The binder covers a patch of β-strands and adjoining loops on a transcriptional regulator from Bifidobacterium crudilactis, where hydrophobic side chains lie among arginines and lysines. All structures and binding changes here come from computation, not experiment.

Target sequence: MTSSEDYVTYVMDQARGPWALRQRKMFGDFMVYVNDRPILLLCDDQTFVKIVPQLDGLMKDAACAAPYAGAKKHYILDVDDAEHVRRVLSVLEPITPLPKARKRRT

The starting binder is a nanobody, numbered sequentially along its chain: QVQLVESGGGLVQAGDSLRVSCAGSGFDVDLATTGWFRQAPGKEREFVASIDPFGDIEYADSVRGRFTISRDNAESMMYLQMNSLKPEDTAVYYCAAALRIPSDPRNPGKYSYWGQGTQVTVSS

A model of the two together, with the target as the first chain:
Amino acid sequence: MTSSEDYVTYVMDQARGPWALRQRKMFGDFMVYVNDRPILLLCDDQTFVKIVPQLDGLMKDAACAAPYAGAKKHYILDVDDAEHVRRVLSVLEPITPLPKARKRRT
Amino acid sequence: QVQLVESGGGLVQAGDSLRVSCAGSGFDVDLATTGWFRQAPGKEREFVASIDPFGDIEYADSVRGRFTISRDNAESMMYLQMNSLKPEDTAVYYCAAALRIPSDPRNPGKYSYWGQGTQVTVSS
């Protein structure tokens, strides 16, 4: 618990860039949003991003794992390399849709 | 306590549109995987649509292009907009939630919470 909050703080520091960051707790995990887009999944002091073709080059040497049993595989992001993190976020932010609260009733 | 309550079912004619809703309580709807399933009499429950915390959406082939799943965390609501309805869409529609991100959102066994269902009937 204490290490999880410290880890989230560290990841947010490493992910600084020309975007707004926020986080939300998610049933023992955290989701970090980049310009309100859900992009980084933080689980057990590891950081995961979706496997998408746009990352094939940047993440060609990255390990892949499920964040927990029964989950879809993700790339593991090396958050100690802040320049790499920023490059990855620059790719993911424009291609990740905003979460939607779309319906108004009249 | 996590609860799901469906509403908005009814009787419509083929070609009509209908929106079913699911009120969620005890969790944040945009941080869970939510799914819609349906069950016609004498058949097994079948997958209709799902949306996960990353915003990834899946549809059953039989509804793709006609149905749209969405959610509104501020109102704690999940929605299924059903357009171009056909008699074969007649079923009880259930919303379901998994509080994590399952590898197979089409599998009803991955969902821990279920609503009571709402009947949708499409007459020819």

Each mutant is made from the incumbent, the best design so far, and compared with it. Mutations are always in the binder.

The first mutant is P102→I/S103→A, in CDR3. P102 grazes the target's Y68 and G70, while S103 hydrogen-bonds to G70 and rests on A71. Predicted binding improves, and this becomes the incumbent. A103 keeps the backbone hydrogen bond to G70 and adds contact with the target's K72, while I102 makes only light contact. The serine hydroxyl seems dispensable, though neither mutation can be credited alone.

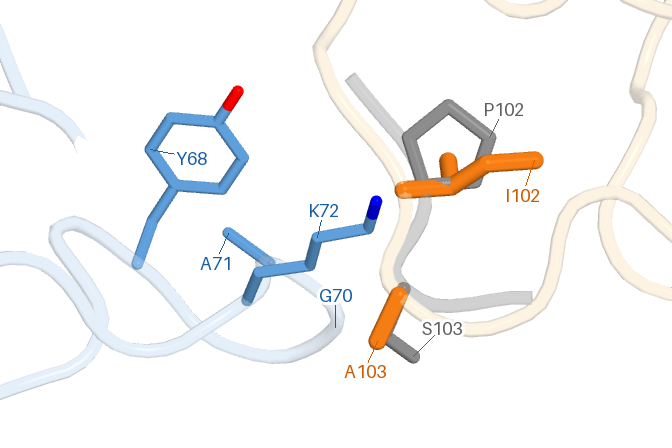
P102→I/S103→A by the target's Y68 and G70–K72, with old side chains gray, new ones orange and target residues blue. The close-ups each come from a single predicted structure, whose polar contacts are dashed; the discussion ignores those that don't recur across predictions.

In L31→D/G55→M, the CDR1 leucine lies against the target's R24 and M26, and the CDR2 glycine has no lasting contact. The modelled complex shows improved binding, and both mutations are carried forward. D31 takes over the salt bridge to R24 from the binder's D30, while M55 reaches the target's P38, P97 and P99. Charge pairing and new hydrophobic contact could each contribute.

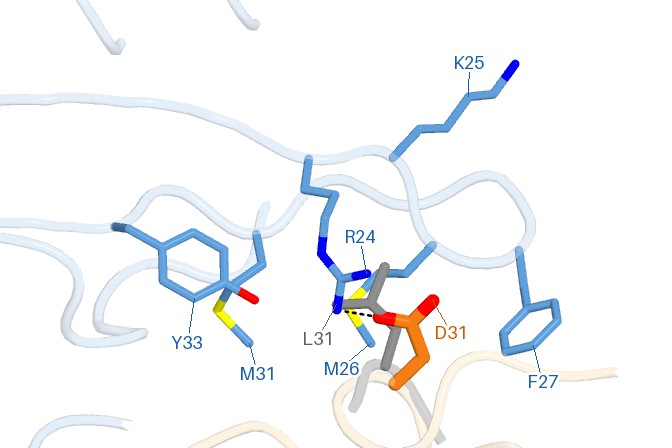
L31→D by the target's R24 and M26.

D52→K/I101→T changes a CDR2 aspartate that brushes the target's K72 and a CDR3 isoleucine that touches A71 and hydrogen-bonds through its backbone to Y68. The variant is predicted to be a much weaker binder than the incumbent. It cannot be placed reliably on the target. Repulsion from K72 or loss of hydrophobic bulk may be responsible.

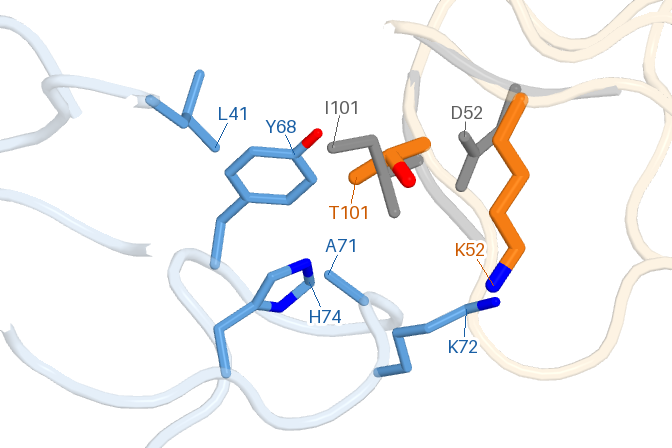
D52→K/I101→T laid onto the incumbent's pose, near the target's Y68, A71 and K72.

R100→F/I101→Y replaces that same isoleucine and an arginine that lies on the target's Y68 and hydrogen-bonds to the A69 backbone. The predicted outcome is a large loss of affinity. No dependable binding mode emerges. Phenylalanine cannot make arginine's hydrogen bond, and two rings may crowd this loop.

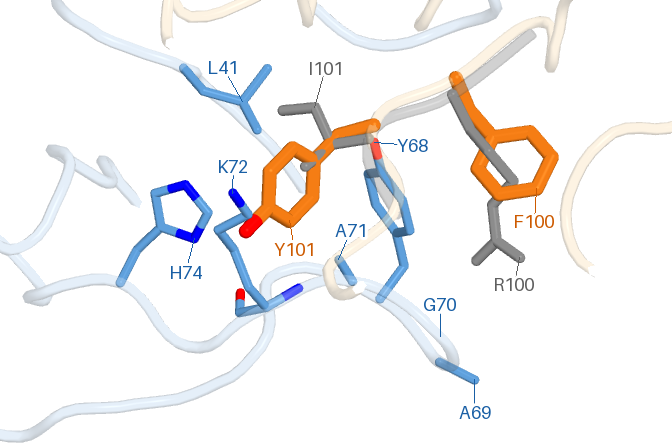
R100→F/I101→Y laid onto the incumbent's pose, near the target's Y68–K72.

L99→V/A103→V alters the CDR3 residues that meet the target's F27 and its G70 and K72, respectively. Computed binding worsens sharply. The complex is too uncertain to read contacts from, but branching close to the backbone could distort CDR3.

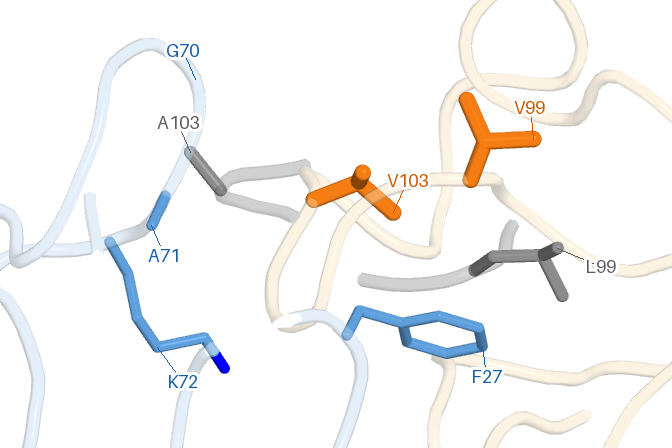
L99→V/A103→V laid onto the incumbent's pose, near the target's F27 and G70–K72.

In D31→M/R106→D, D31 pairs with the target's R24 and touches M26, while R106 has no regular partner. The complex shows impaired binding in the prediction. The new methionine touches both target residues but cannot form the salt bridge, which returns to the binder's D30. That may be a poorer arrangement, although D106, still without a partner, could act indirectly.

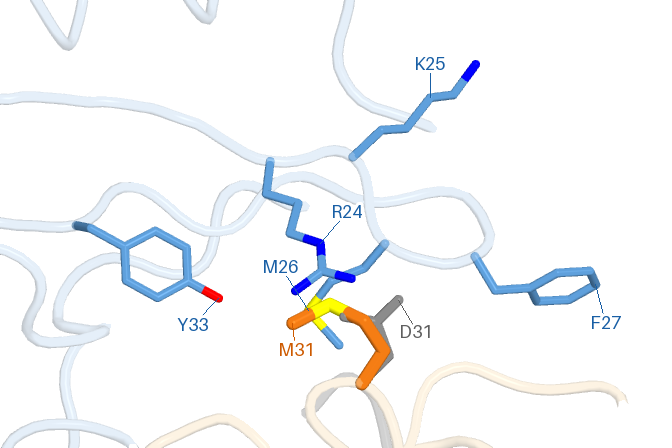
D31→M by the target's R24 and M26.

L99→F enlarges the leucine that rests on the target's F27. This variant is expected to be the weaker binder. F99 still meets F27 and gains no other partner, so the contacts do not explain the loss.

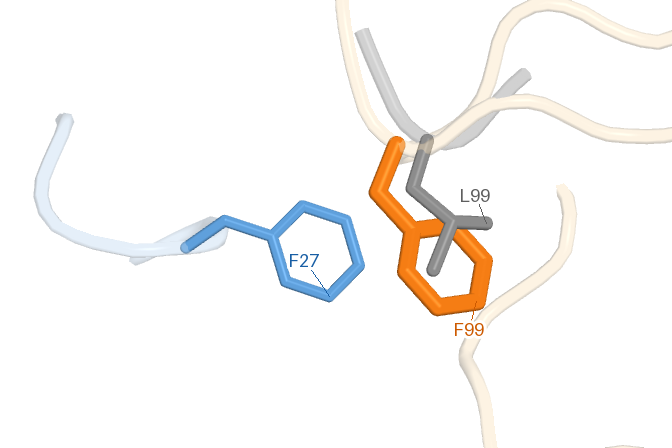
L99→F by the target's F27.

D31→M/I101→R replaces the aspartate paired with the target's R24 and the isoleucine beside Y68 and A71. The prediction is a large loss of affinity. Position 31 again loses its salt bridge. R101 keeps the backbone bond to Y68 and hydrogen-bonds to the target's H74, but brings positive charge close to K72, which plausibly adds to the cost.

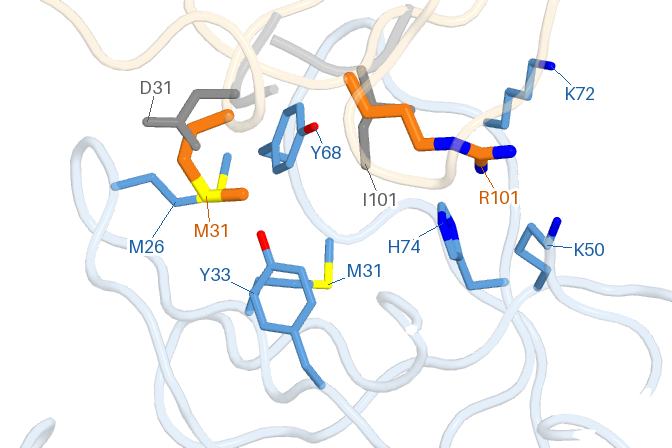
D31→M/I101→R by the target's M26, Y68, K72 and H74.

F54→Y adds a hydroxyl to the CDR2 ring that sits against the target's M31, I39, L41 and H74. Predicted binding holds, and the incumbent stays. Y54 hydrogen-bonds to H74 and touches P38 and K50 but leaves I39 and L41, so polar gain may cancel hydrophobic loss.

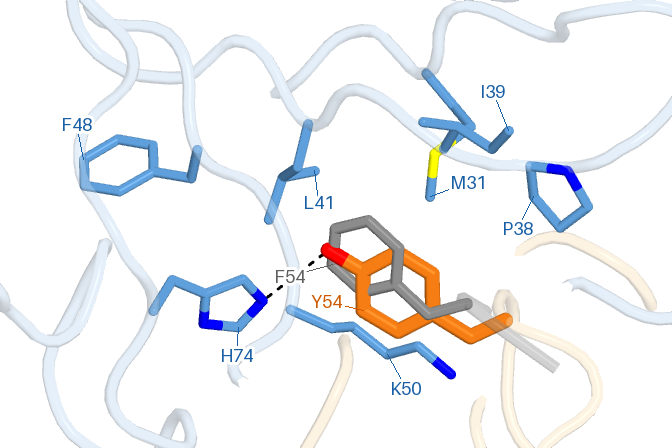
F54→Y by the target's M31, I39, L41 and H74.

D31→N/A103→V changes the aspartate bridging to the target's R24 and the alanine backbone-bonded to G70. The modelled complex shows severely impaired binding. Its geometry is unresolved, as with the earlier V103 mutant. This hints that position 103 has little room, though the lost charge at 31 may also matter.

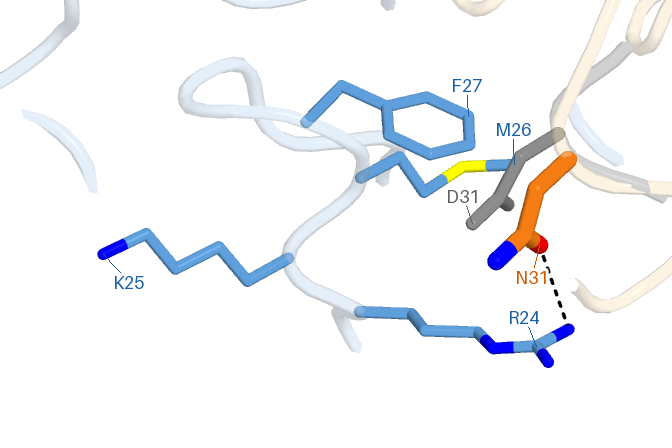
D31→N near the target's R24 and M26.

F54→M swaps the ring touching the target's M31, I39, L41 and H74 for a flexible chain. The variant is predicted to be the stronger binder and becomes the incumbent. M54 gives up H74 but contacts M31, I39, L40 and L41, probably fitting these strands better than a rigid ring. Elsewhere, the binder's D30 and framework N73 engage the target's R102, and the binder's R100 pairs with D29.

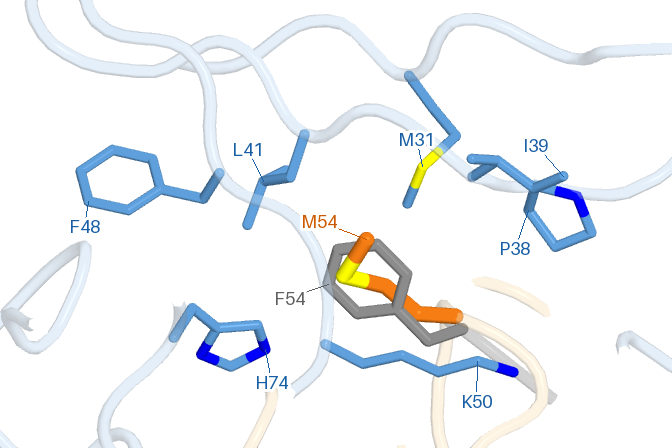
F54→M by the target's M31, I39 and L41.

In I101→L/P105→S, I101 now touches the target's A71, K72 and H74 and keeps its backbone bond to Y68, while P105 has no persistent contact. The predicted outcome is essentially no change in affinity, so neither mutation is kept. L101 trades side-chain contact with K72 for Y68, and the binder's I102 gains a backbone bond to K72. S105 finds no partner. These small shifts may balance out.

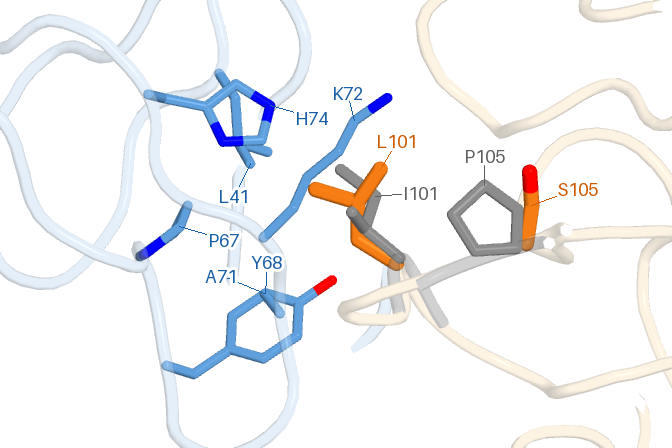
I101→L/P105→S, with the target's P67, Y68, A71 and H74.

D31→N/M54→W replaces the partner of the target's R24 and the methionine lying on M31 and I39–L41. Computed binding worsens greatly. N31 hydrogen-bonds to the target's K25 backbone instead of pairing with R24. W54 makes broad contact, including a hydrogen bond to H74, but salt bridges to the target's R102 and K72 disappear. The bulky ring may shift the binder.

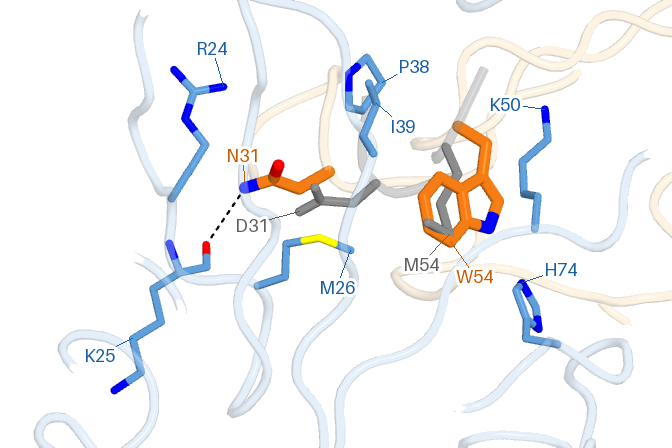
D31→N/M54→W by the target's R24, K25, I39 and H74.

M54→V/I102→Y changes that methionine again, along with an isoleucine that only skims the target's G70–K72. The complex is predicted to show much poorer binding. V54 retains the target's M31 and gains a backbone bond to K50 but loses I39–L41, suggesting that it is too short. Y102 settles against G70, and its share of the loss is unknown.

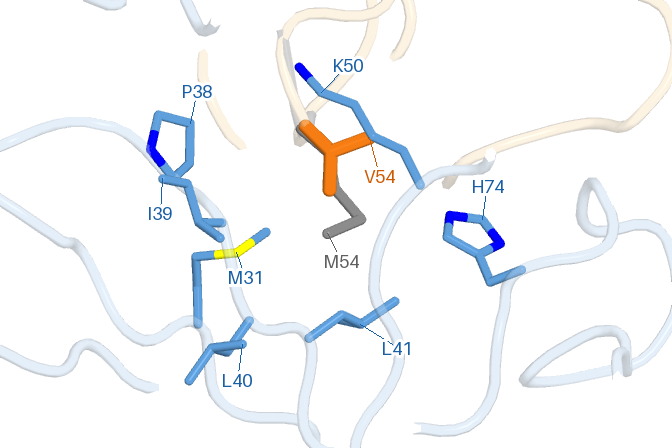
M54→V by the target's M31, I39–L41 and K50.

In D56→Y/I101→A, D56 in CDR2 touches the target's K50 and pairs with K72, while I101 covers A71, K72 and H74. This variant is expected to be by far the weaker binder. Y56 adds H74 and a hydrogen bond to the target's I51 backbone, and A101 keeps only its backbone bond to Y68. Lost packing and lost salt bridges to the target's K72 and R102 are likely causes.

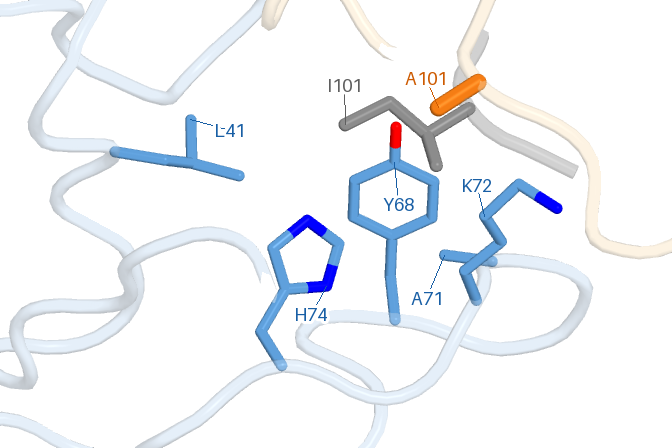
I101→A by the target's Y68, A71, K72 and H74.

D30→Y/D56→Y replaces aspartates paired with the target's R102 and K72, respectively. The predicted outcome is a steep loss of affinity. Y30 lies against the target's P99 and K100, and Y56 behaves as before, with the binder's D52 again losing its bridge to K72. Aromatic contact seems a poor substitute for charge on this basic surface.

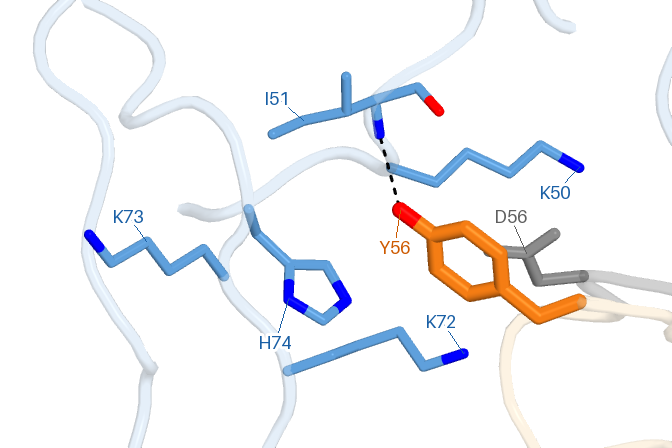
D56→Y by the target's K50, I51, K72 and H74.

M55→W/I102→Q alters the methionine against the target's P38, T96, P97 and P99, and the isoleucine skimming G70–K72. Modelled binding worsens. W55 exchanges T96 for L98, and Q102 remains peripheral. The binder's D28 and D30 both lose the target's R102, perhaps because tryptophan displaces the loop carrying it.

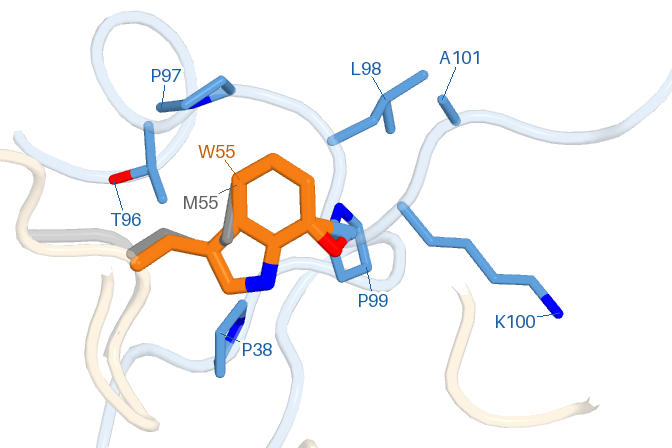
M55→W by the target's P38 and T96–P99.

P53→Q/I101→A changes a CDR2 proline lightly touching the target's M26, M31 and P38, and the isoleucine covering A71, K72 and H74. The computed complex shows impaired binding. Q53 makes firmer contact with the target's M31, but A101 again loses its side-chain contacts, and the bonds to the target's R102 vanish. Those losses probably outweigh the gain.

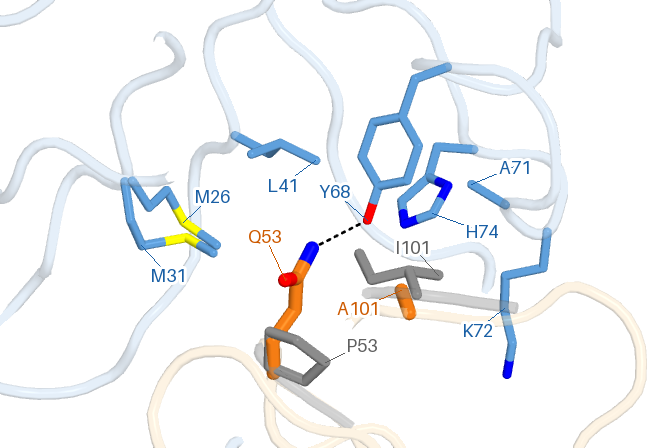
P53→Q/I101→A by the target's M26, M31, Y68 and A71.

I101→L alone reshapes the side chain that meets the target's A71, K72 and H74. The variant is predicted to be the weaker binder. L101 touches Y68 and A71 but loses K72 and H74, and the binder's R100 and N73 lose their bonds to the target's D29 and R102. Isoleucine's shape seems to fit better, and the earlier neutral result suggests that P105→S compensated for leucine.

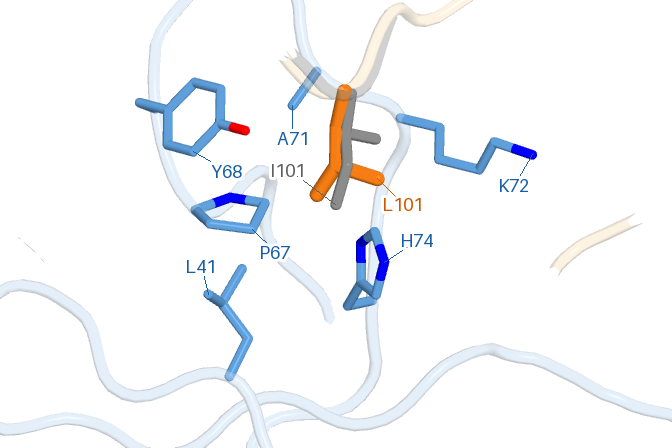
I101→L by the target's Y68, A71, K72 and H74.

The best design overall carries L31→D/F54→M/G55→M/P102→I/S103→A. It is predicted to bind far better than the start, with a confidently modelled interface.

Final sequence: QVQLVESGGGLVQAGDSLRVSCAGSGFDVDDATTGWFRQAPGKEREFVASIDPMMDIEYADSVRGRFTISRDNAESMMYLQMNSLKPEDTAVYYCAAALRIIADPRNPGKYSYWGQGTQVTVSS

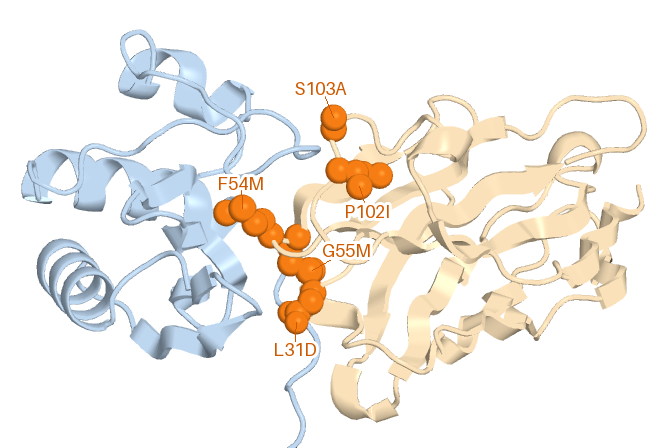
The final complex, with the target pale blue, the binder pale orange and side chains that differ from the start as orange spheres.

Against this target, the predictions favor a flexible hydrophobic center with an acidic rim. Methionine at binder position 54 suits the target's M31 and I39–L41, and methionine at 55 suits P38 and the T96–P99 loop. Binder aspartates at 28, 30 and 31 meet the target's R24 and R102, while those at 52 and 56 meet K72. In CDR3, they favor leucine at 99, arginine at 100 for the target's D29 and Y68, isoleucine at 101, and a small residue at 103, with backbone hydrogen bonds to Y68 and G70 preserved.

They disfavor removing the rim's negative charges, placing positive charge near the target's K72, tryptophan at binder position 54 or 55, and valine at 54 or 103. These warnings come from paired mutations and are less certain than the single-mutation results at 54, 99 and 101.